# Editing a minibinder against a bacterial 4Fe-4S ferredoxin-type domain-containing protein

Target sequence: MRKLDATRLDRAGLNLQAVFDLDRLPAPLAADLRARFDPARRYRQLILIGHAGRTLWSALQAEGASGPATDDPIDDFSVRTVERWLAEQFAGEETEATRAPEEAGRKEEHGAGGEADAADAAPRHAIIYPGEHAVGLQALGKLAGWHRPSPLMIGIDERWGTWFAYRVALLADIDLEPTAPVRGASPCARCAERFCAAACPAGALDGAAFALDKCVAWRKRPDSPCRTTCLARLACPVGAEHRYEEAQIRHTYSRSLQAIERYCP

Starting binder: MKRFTKREQKYFAYALFRFFIDGDQSNFSEKKADRIASLFRQFLEKNPGVKMTDDEFIDRFREYLYKNARIIR

In silico complex, binder last:
Amino acid sequence: MRKLDATRLDRAGLNLQAVFDLDRLPAPLAADLRARFDPARRYRQLILIGHAGRTLWSALQAEGASGPATDDPIDDFSVRTVERWLAEQFAGEETEATRAPEEAGRKEEHGAGGEADAADAAPRHAIIYPGEHAVGLQALGKLAGWHRPSPLMIGIDERWGTWFAYRVALLADIDLEPTAPVRGASPCARCAERFCAAACPAGALDGAAFALDKCVAWRKRPDSPCRTTCLARLACPVGAEHRYEEAQIRHTYSRSLQAIERYCP
Amino acid sequence: MKRFTKREQKYFAYALFRFFIDGDQSNFSEKKADRIASLFRQFLEKNPGVKMTDDEFIDRFREYLYKNARIIR
Repeated sequence: MRKLDATRLDRAGLNLQAVFDLDRLPAPLAADLRARFDPARRYRQLILIGHAGRTLWSALQAEGASGPATDDPIDDFSVRTVERWLAEQFAGEETEATRAPEEAGRKEEHGAGGEADAADAAPRHAIIYPGEHAVGLQALGKLAGWHRPSPLMIGIDERWGTWFAYRVALLADIDLEPTAPVRGASPCARCAERFCAAACPAGALDGAAFALDKCVAWRKRPDSPCRTTCLARLACPVGAEHRYEEAQIRHTYSRSLQAIERYCP
Repeated sequence: MKRFTKREQKYFAYALFRFFIDGDQSNFSEKKADRIASLFRQFLEKNPGVKMTDDEFIDRFREYLYKNARIIR
């Protein structure tokens, strides 16, 4: 069992990592993940990877025009980085295995191909997010201790504020040390100021639940201050030093608005 | 393609934000939105004219997404 080597991930700004043993997740969640993504029970661990703060966007921008054209540059960069990282983890595992005394005592029987050879050729990981599936990322984030309740439809962390996101979830046939949950409470449990509610021009945070219909209606107005940003999210002081760059905010919020306008004109 | 009614647009927007992104708006793309719109149309076709509360609708569509994501592959 090896400790996760996060060097490549942290350098790219994918600086949130959590390793779960699939068999130790809450039973309903484990059963669902197995049934949908691993019916053959090939994988031992789920790895959740996120970014917090400004580094991911900077790393993406530094990759520059040489990067491939894509509809979702953040997802594609995240997946490429994780795939390279996984290759390093599997290579490191292979190096440890070749030093094991077990191989010194085994006969070499190359003609005994079959299920073992096919299993060795089978994929050792599966990316389940990004992808076509609803994975339950917030539930996993709560188990990791990253996601605390906020009045927005997103989580909040004591260090990072709302300026973090889930980027990759994957299943792997690997044996890494499981991650202890980050301890703490929601900053919002002690927040009297509610700067987010005061800053929301749509009044979407005035009630007990986030009023998405008010938010969407306000964002669709041609001169709305919310077309490419969220003033409520910006107003929160928690983790403000980690706030995404304006260009990243504009990128993501303009894309969500385009989706709204396509299907909810 | 058939446009969503006003009521359907309300529920589609809610599903888009609540279930597709798991609450993180930075995961949006047109591709993901088109994907969930396809699943939403399928769900509506299978549940025509059925009387449901708003909470029932959202819960049933959430379950539909979970079950039918594999079929789309």

All structures and binding effects here are model predictions, and experiments could show something different.

## Step 1: F4M, D22I, Y66F

Binder F4 rests on target Y263 and binder Y66 on target A134, while binder D22 lies along target G136–Q138, hydrogen-bonding to the L137 backbone and Q138. Together, the edits are predicted to reduce affinity sharply. No reliable pose emerges. Isoleucine cannot make side-chain hydrogen bonds, which may matter, but the edits cannot be separated.

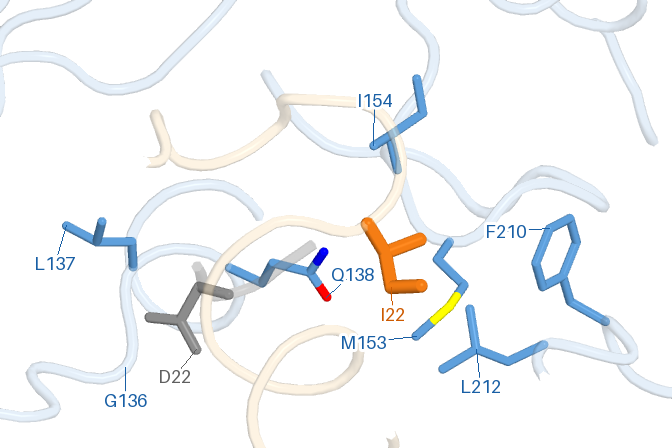
D22I overlaid on the starting pose near target G136–Q138, with the old side chain gray, the new one orange and target residues blue. Dashes in these pictures mark polar contacts in a single prediction; the description keeps to bonds found in a majority of the models.

## Step 2: D22S, A37M

Binder D22 is edited again, along with A37, which sits against target Y263. Predicted association is strongly disfavored relative to the starting design. The model again cannot place the binder with confidence. Serine may be too short to replace aspartate, or methionine too large for alanine's space.

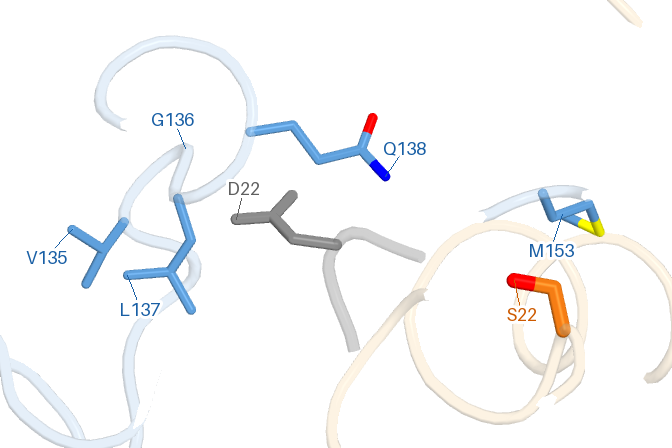
D22S overlaid on the starting pose near target V135–Q138.

## Step 3: R3Q, R35Y, R41G

Binder R35 forms a salt bridge with target E132, while binder R3 and R41 graze target P265 and Y263. These edits weaken the predicted interaction. Y35 still touches E132 but has no charge to pair with it, and Q3 and G41 make no lasting contact. The lost bridge may contribute, as may glycine loosening helix 2.

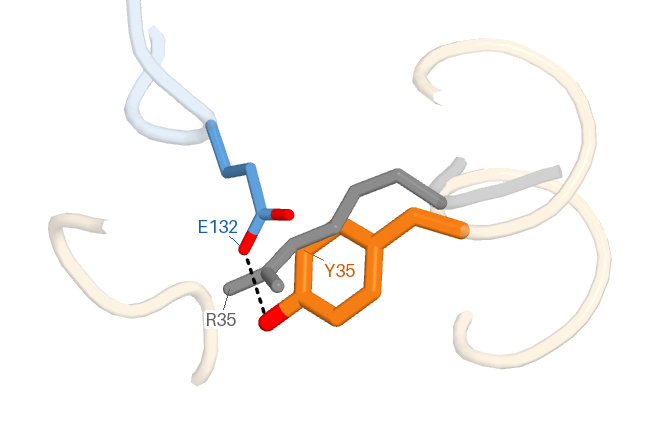
R35Y beside target E132.

## Step 4: F4L, A13Y, S29G

Binder F4 leans on target Y263, binder A13 brushes target L212 and C264, and binder S29 brushes target D72 and R255. The combination is predicted to cut affinity severely. With no trustworthy pose, the cause is open, though a tyrosine could crowd the site that A13 occupies.

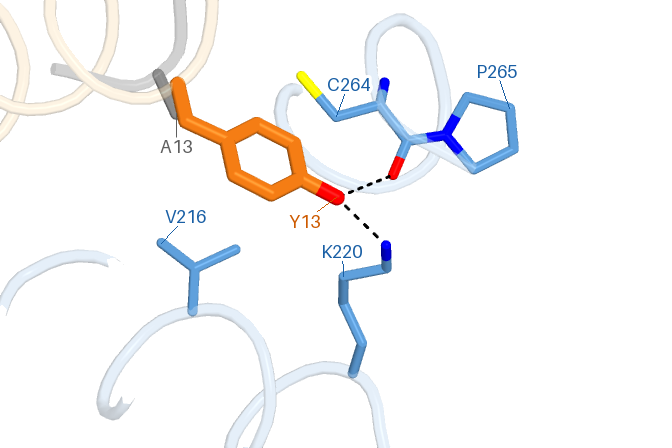
A13Y near target V216, K220, C264 and P265.

## Step 5: S29E, D34Q

Binder S29 lies near target D72 and R255, and binder D34 has a salt bridge to target R262 and a hydrogen bond to Y263. Modelled association is disfavored relative to the starting design. Q34 bonds to Y263 through its backbone but loses the bridge, and E29 brings negative charge close to target D72 and D75. Either electrostatic change could be responsible.

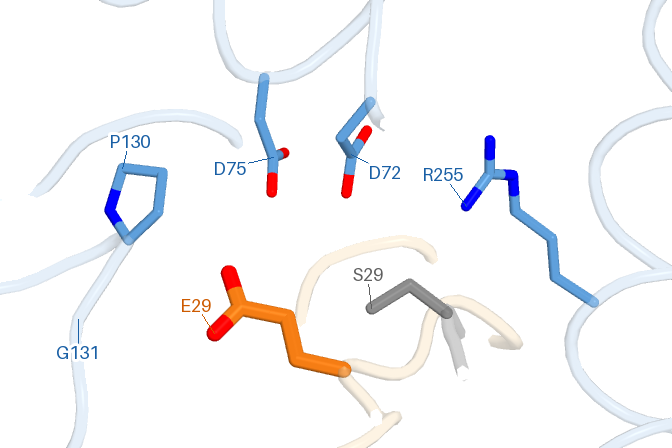
S29E near target D72, D75 and R255.

## Step 6: E30M

Binder E30, in helix 2, forms a salt bridge with target R262. The edit strengthens the predicted interaction and is carried forward. M30 lies across target Q258, A259 and R262. A flexible, nonpolar side chain probably gains more by covering this helical surface than glutamate gains from an exposed charge pair.

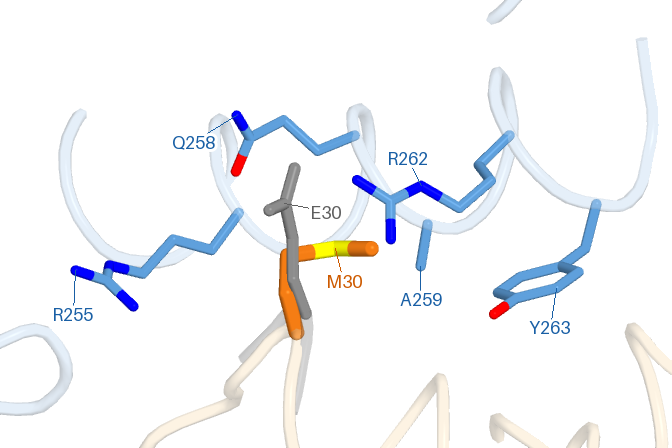
E30M against target Q258, A259 and R262.

## Step 7: G23Q

Binder G23, at the end of helix 1, has no stable target contact. The edit is predicted to be affinity-neutral, so the E30M design stands. Q23 reaches target Y129 and L137 and hydrogen-bonds to the V135 backbone. Binder D24 and Q25 also gain polar contacts, but binder F28 leaves target A259, so the changes may offset one another.

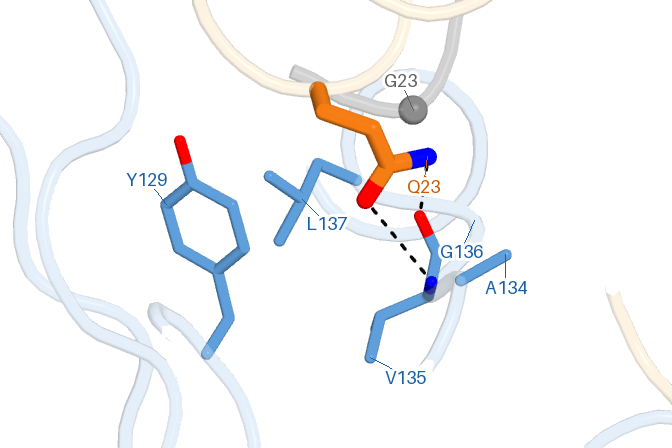
G23Q near target Y129 and A134–L137.

## Step 8: L16Q, L65V

Binder L16 only skims target A259, and binder L65 makes no consistent target contact. Computed association is disfavored relative to the best design so far. Q16 skims target S256 and A259, and V65 target A134. The contacts do not explain the loss, though both leucines may support the binder's own fold.

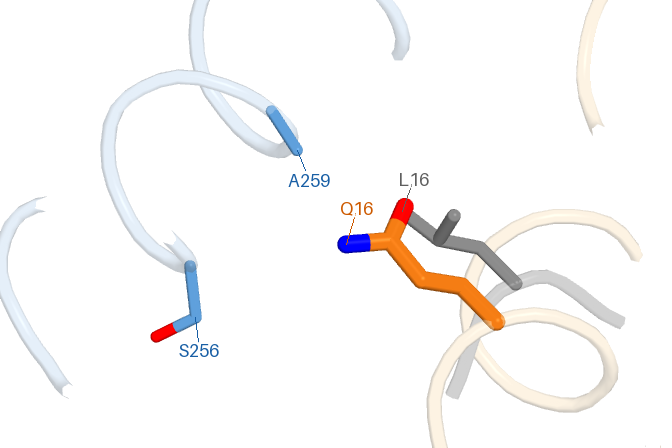
L16Q near target S256 and A259.

## Step 9: K10I

Binder K10, in helix 1, does not engage the target steadily. The edit leaves the predicted interaction about the same and is not kept. I10 does not engage it either, suggesting that this position contributes little.

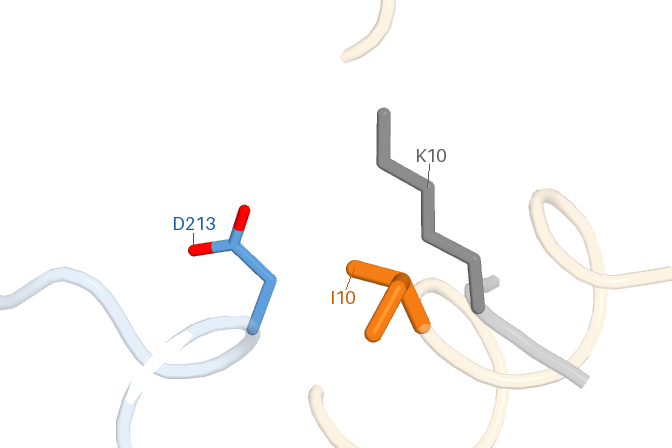
K10I with target D213.

## Step 10: F12W

Binder F12 sits against target Y263. In the model, tryptophan is an affinity-neutral change and is set aside. W12 touches target A259 and C264 as well as Y263. The site appears to have room for a larger ring without rewarding it.

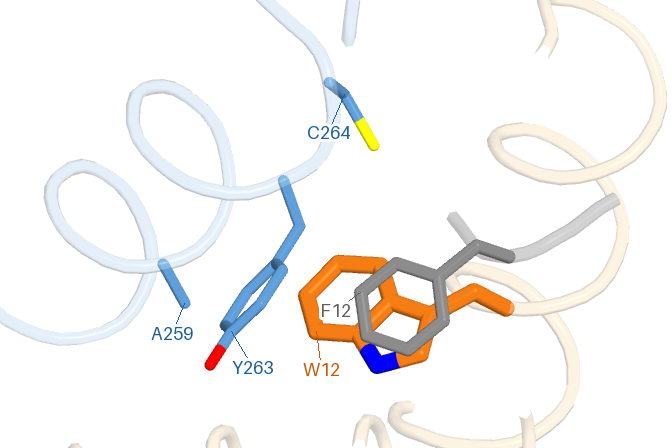
F12W beside target A259, Y263 and C264.

## Step 11: I21L, G23L

Neither binder I21 nor G23 holds a lasting target contact. Predicted association is on par with the best design so far, which stays in place. L21 meets target Q138, while L23 finds no stable partner. Extra nonpolar bulk seems to add little here.

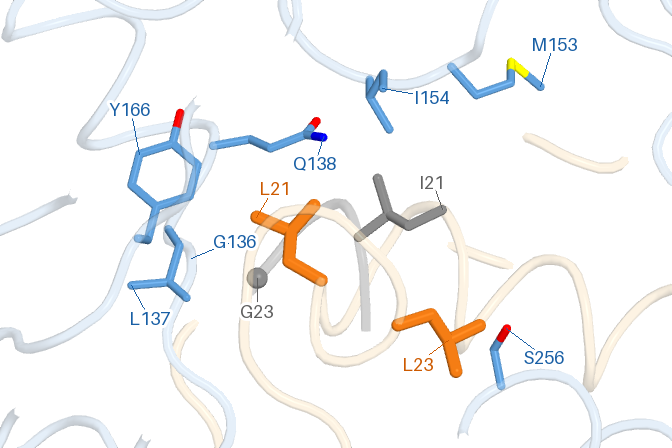
I21L and G23L near target G136–Q138, M153 and I154.

## Step 12: F12L, F17E

Binder F12 contacts target Y263, and binder F17 covers target L212, S256 and I260. The pair greatly weakens the predicted interaction. L12 still reaches Y263, and E17 gains a salt bridge with target R219 while remaining against L212 and I260. Burying a carboxylate on that hydrophobic patch probably costs more than the bridge returns, although F12L may share the blame.

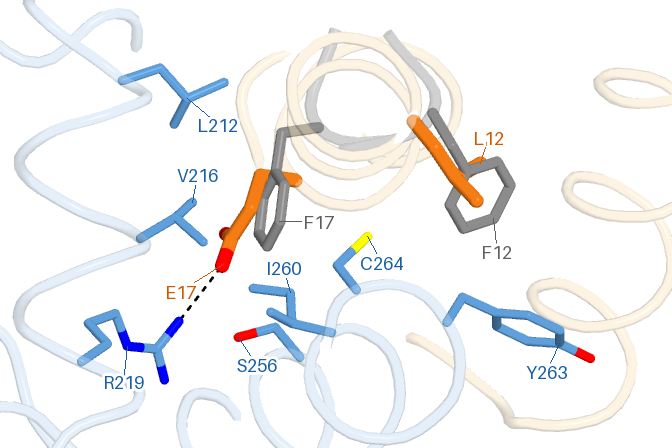
F17E and F12L near target L212, R219, I260 and Y263.

## Step 13: Y66A

Binder Y66, in helix 3, touches target R36 and A134. The edit is computed to be affinity-neutral and is not adopted. A66 keeps the R36 contact and loses A134. The ring appears dispensable in this design.

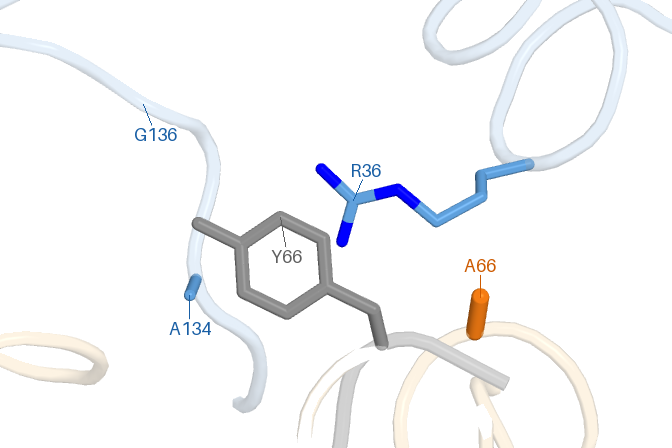
Y66A near target R36 and A134.

## Step 14: N27G, L65G

Binder N27 rests against target D75, while binder L65 has no regular target partner. Expected association matches that of the best design so far, and neither edit is kept. G27 grazes target Y129 and R167, and G65 stays clear. This tolerance at position 65 hints that L16Q mattered more in step 8, though valine and glycine need not behave alike.

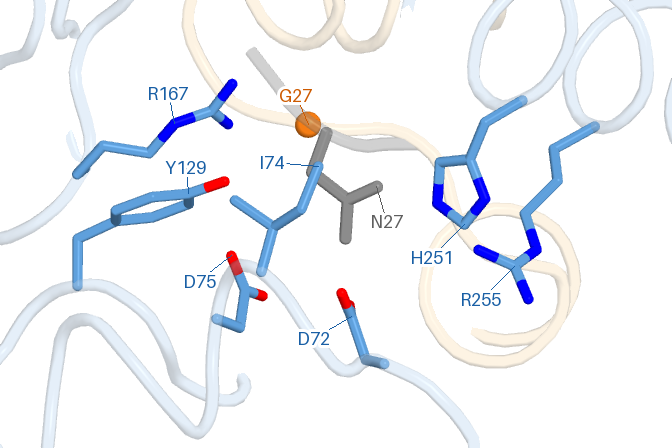
N27G near target D75, Y129 and R167.

## Step 15: K32R

Binder K32 forms a salt bridge with target D75 and a hydrogen bond with Y129. The edit leaves predicted binding essentially unchanged, so lysine stays. R32 gives up both contacts and lies against target G131. Keeping a positive charge near this acidic region may be enough.

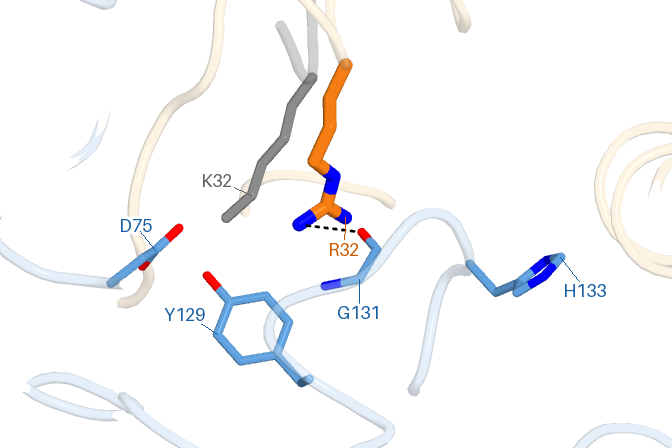
K32R near target D75, Y129 and G131.

## Step 16: N27D, I36V, A69Y

Binder N27 touches target D75, binder I36 has no stable target contact, and the backbone of binder A69 hydrogen-bonds to target H133. The set is predicted to enhance affinity, and all three edits are carried forward. Y69 covers target H133 and A134, V36 stays off the interface, and D27 sits near the like charges of target D72 and D75. The added aromatic surface is a plausible source of the gain, but no variant isolates it.

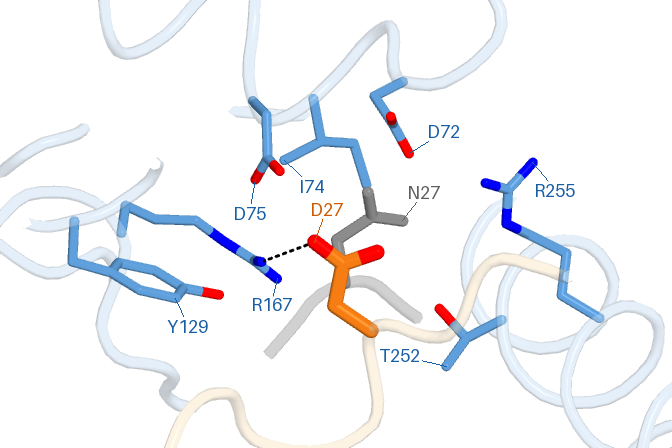
N27D near target D72, D75 and R167.

## Step 17: G23H, Q25I, S26G

Binder G23 now brushes target V135 and L137, binder Q25 lies on target I154, and binder S26 grazes target T252. Modelled association is level with the best design so far, so the step 16 design remains. H23 contacts target A134 and bonds to the V135 backbone, while the backbones of I25 and G26 bond to target R167 and T252. Losing Q25's contact with I154 and binder Y66's with V135 may cancel these gains.

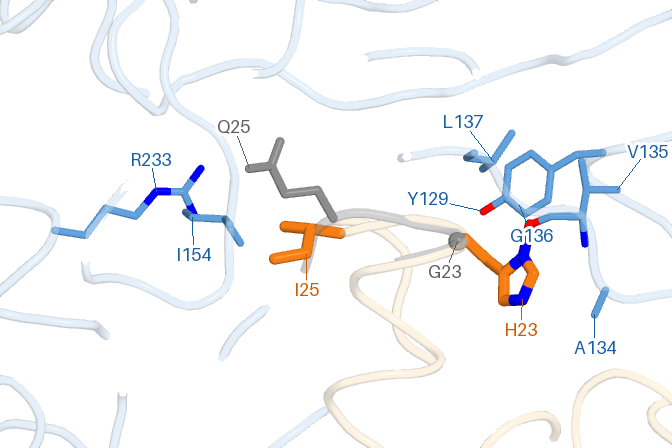
Q25I and G23H near target A134, V135 and I154.

## Step 18: G23Q, S26G

Binder G23 and S26 again start with only light contacts, to target V135 and L137 and to target T252 respectively. The pair strengthens the predicted interaction and is kept. Q23 lies against target Y129 and A134 and hydrogen-bonds to the backbone of V135, G136 and L137, while G26 still grazes T252. Binder D24 and Q25 gain bonds to the backbone of target Y166 and G155.

Glycine may let the loop settle around the glutamine. G23Q alone was neutral in step 7, and S26G was part of a neutral set in step 17, so the gain may depend on their pairing or on the step 16 edits.

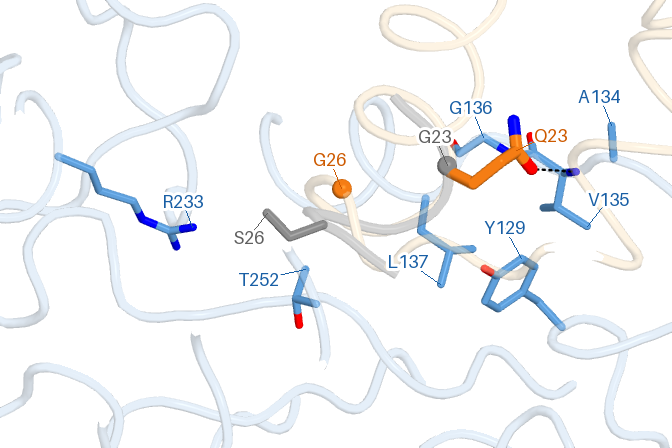
G23Q and S26G near target Y129, A134–L137 and T252.

## The final design

The best design overall carries G23Q, S26G, N27D, E30M, I36V and A69Y. It is predicted to bind far better than the start, with a confidently modelled interface.

Final binder: MKRFTKREQKYFAYALFRFFIDQDQGDFSMKKADRVASLFRQFLEKNPGVKMTDDEFIDRFREYLYKNYRIIR

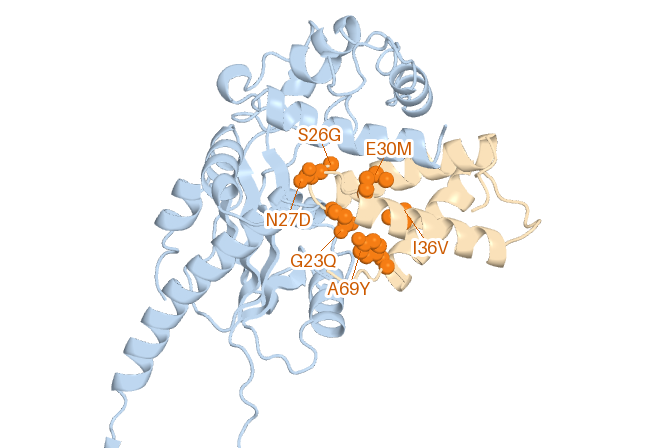
The final complex, with the target pale blue, the binder pale orange and the changed side chains as orange spheres.

## What this target wants

The predictions favor nonpolar coverage of the target's last helix and nearby L212. Binder F17 covers target L212 and I260, binder F28 lies on target R255 and S256, and binder F4, F12 and A37 gather at target Y263. Methionine at binder position 30, across target Q258, A259 and R262, is the only edit shown to improve predicted binding on its own.

At binder positions 22–25, the predictions favor polar residues that hydrogen-bond to exposed target backbone around V135–Q138, G155 and Y166, followed by glycine at 26. The best design also has an aromatic ring at binder position 69, over target H133 and A134.

Complementary charges complete the modelled interface: binder D24 and D27 pair with target R167, binder K32 with target D72 and D75, and binder D34 with target R262.

The predictions argue against a charge at binder position 17, an acid at 29, a polar residue at 16, bulk at 13 or 37, and replacing F4, D22, D34 or R35, although each warning comes from combined edits. Extra contacts alone, as with F12W, do not ensure better predicted binding.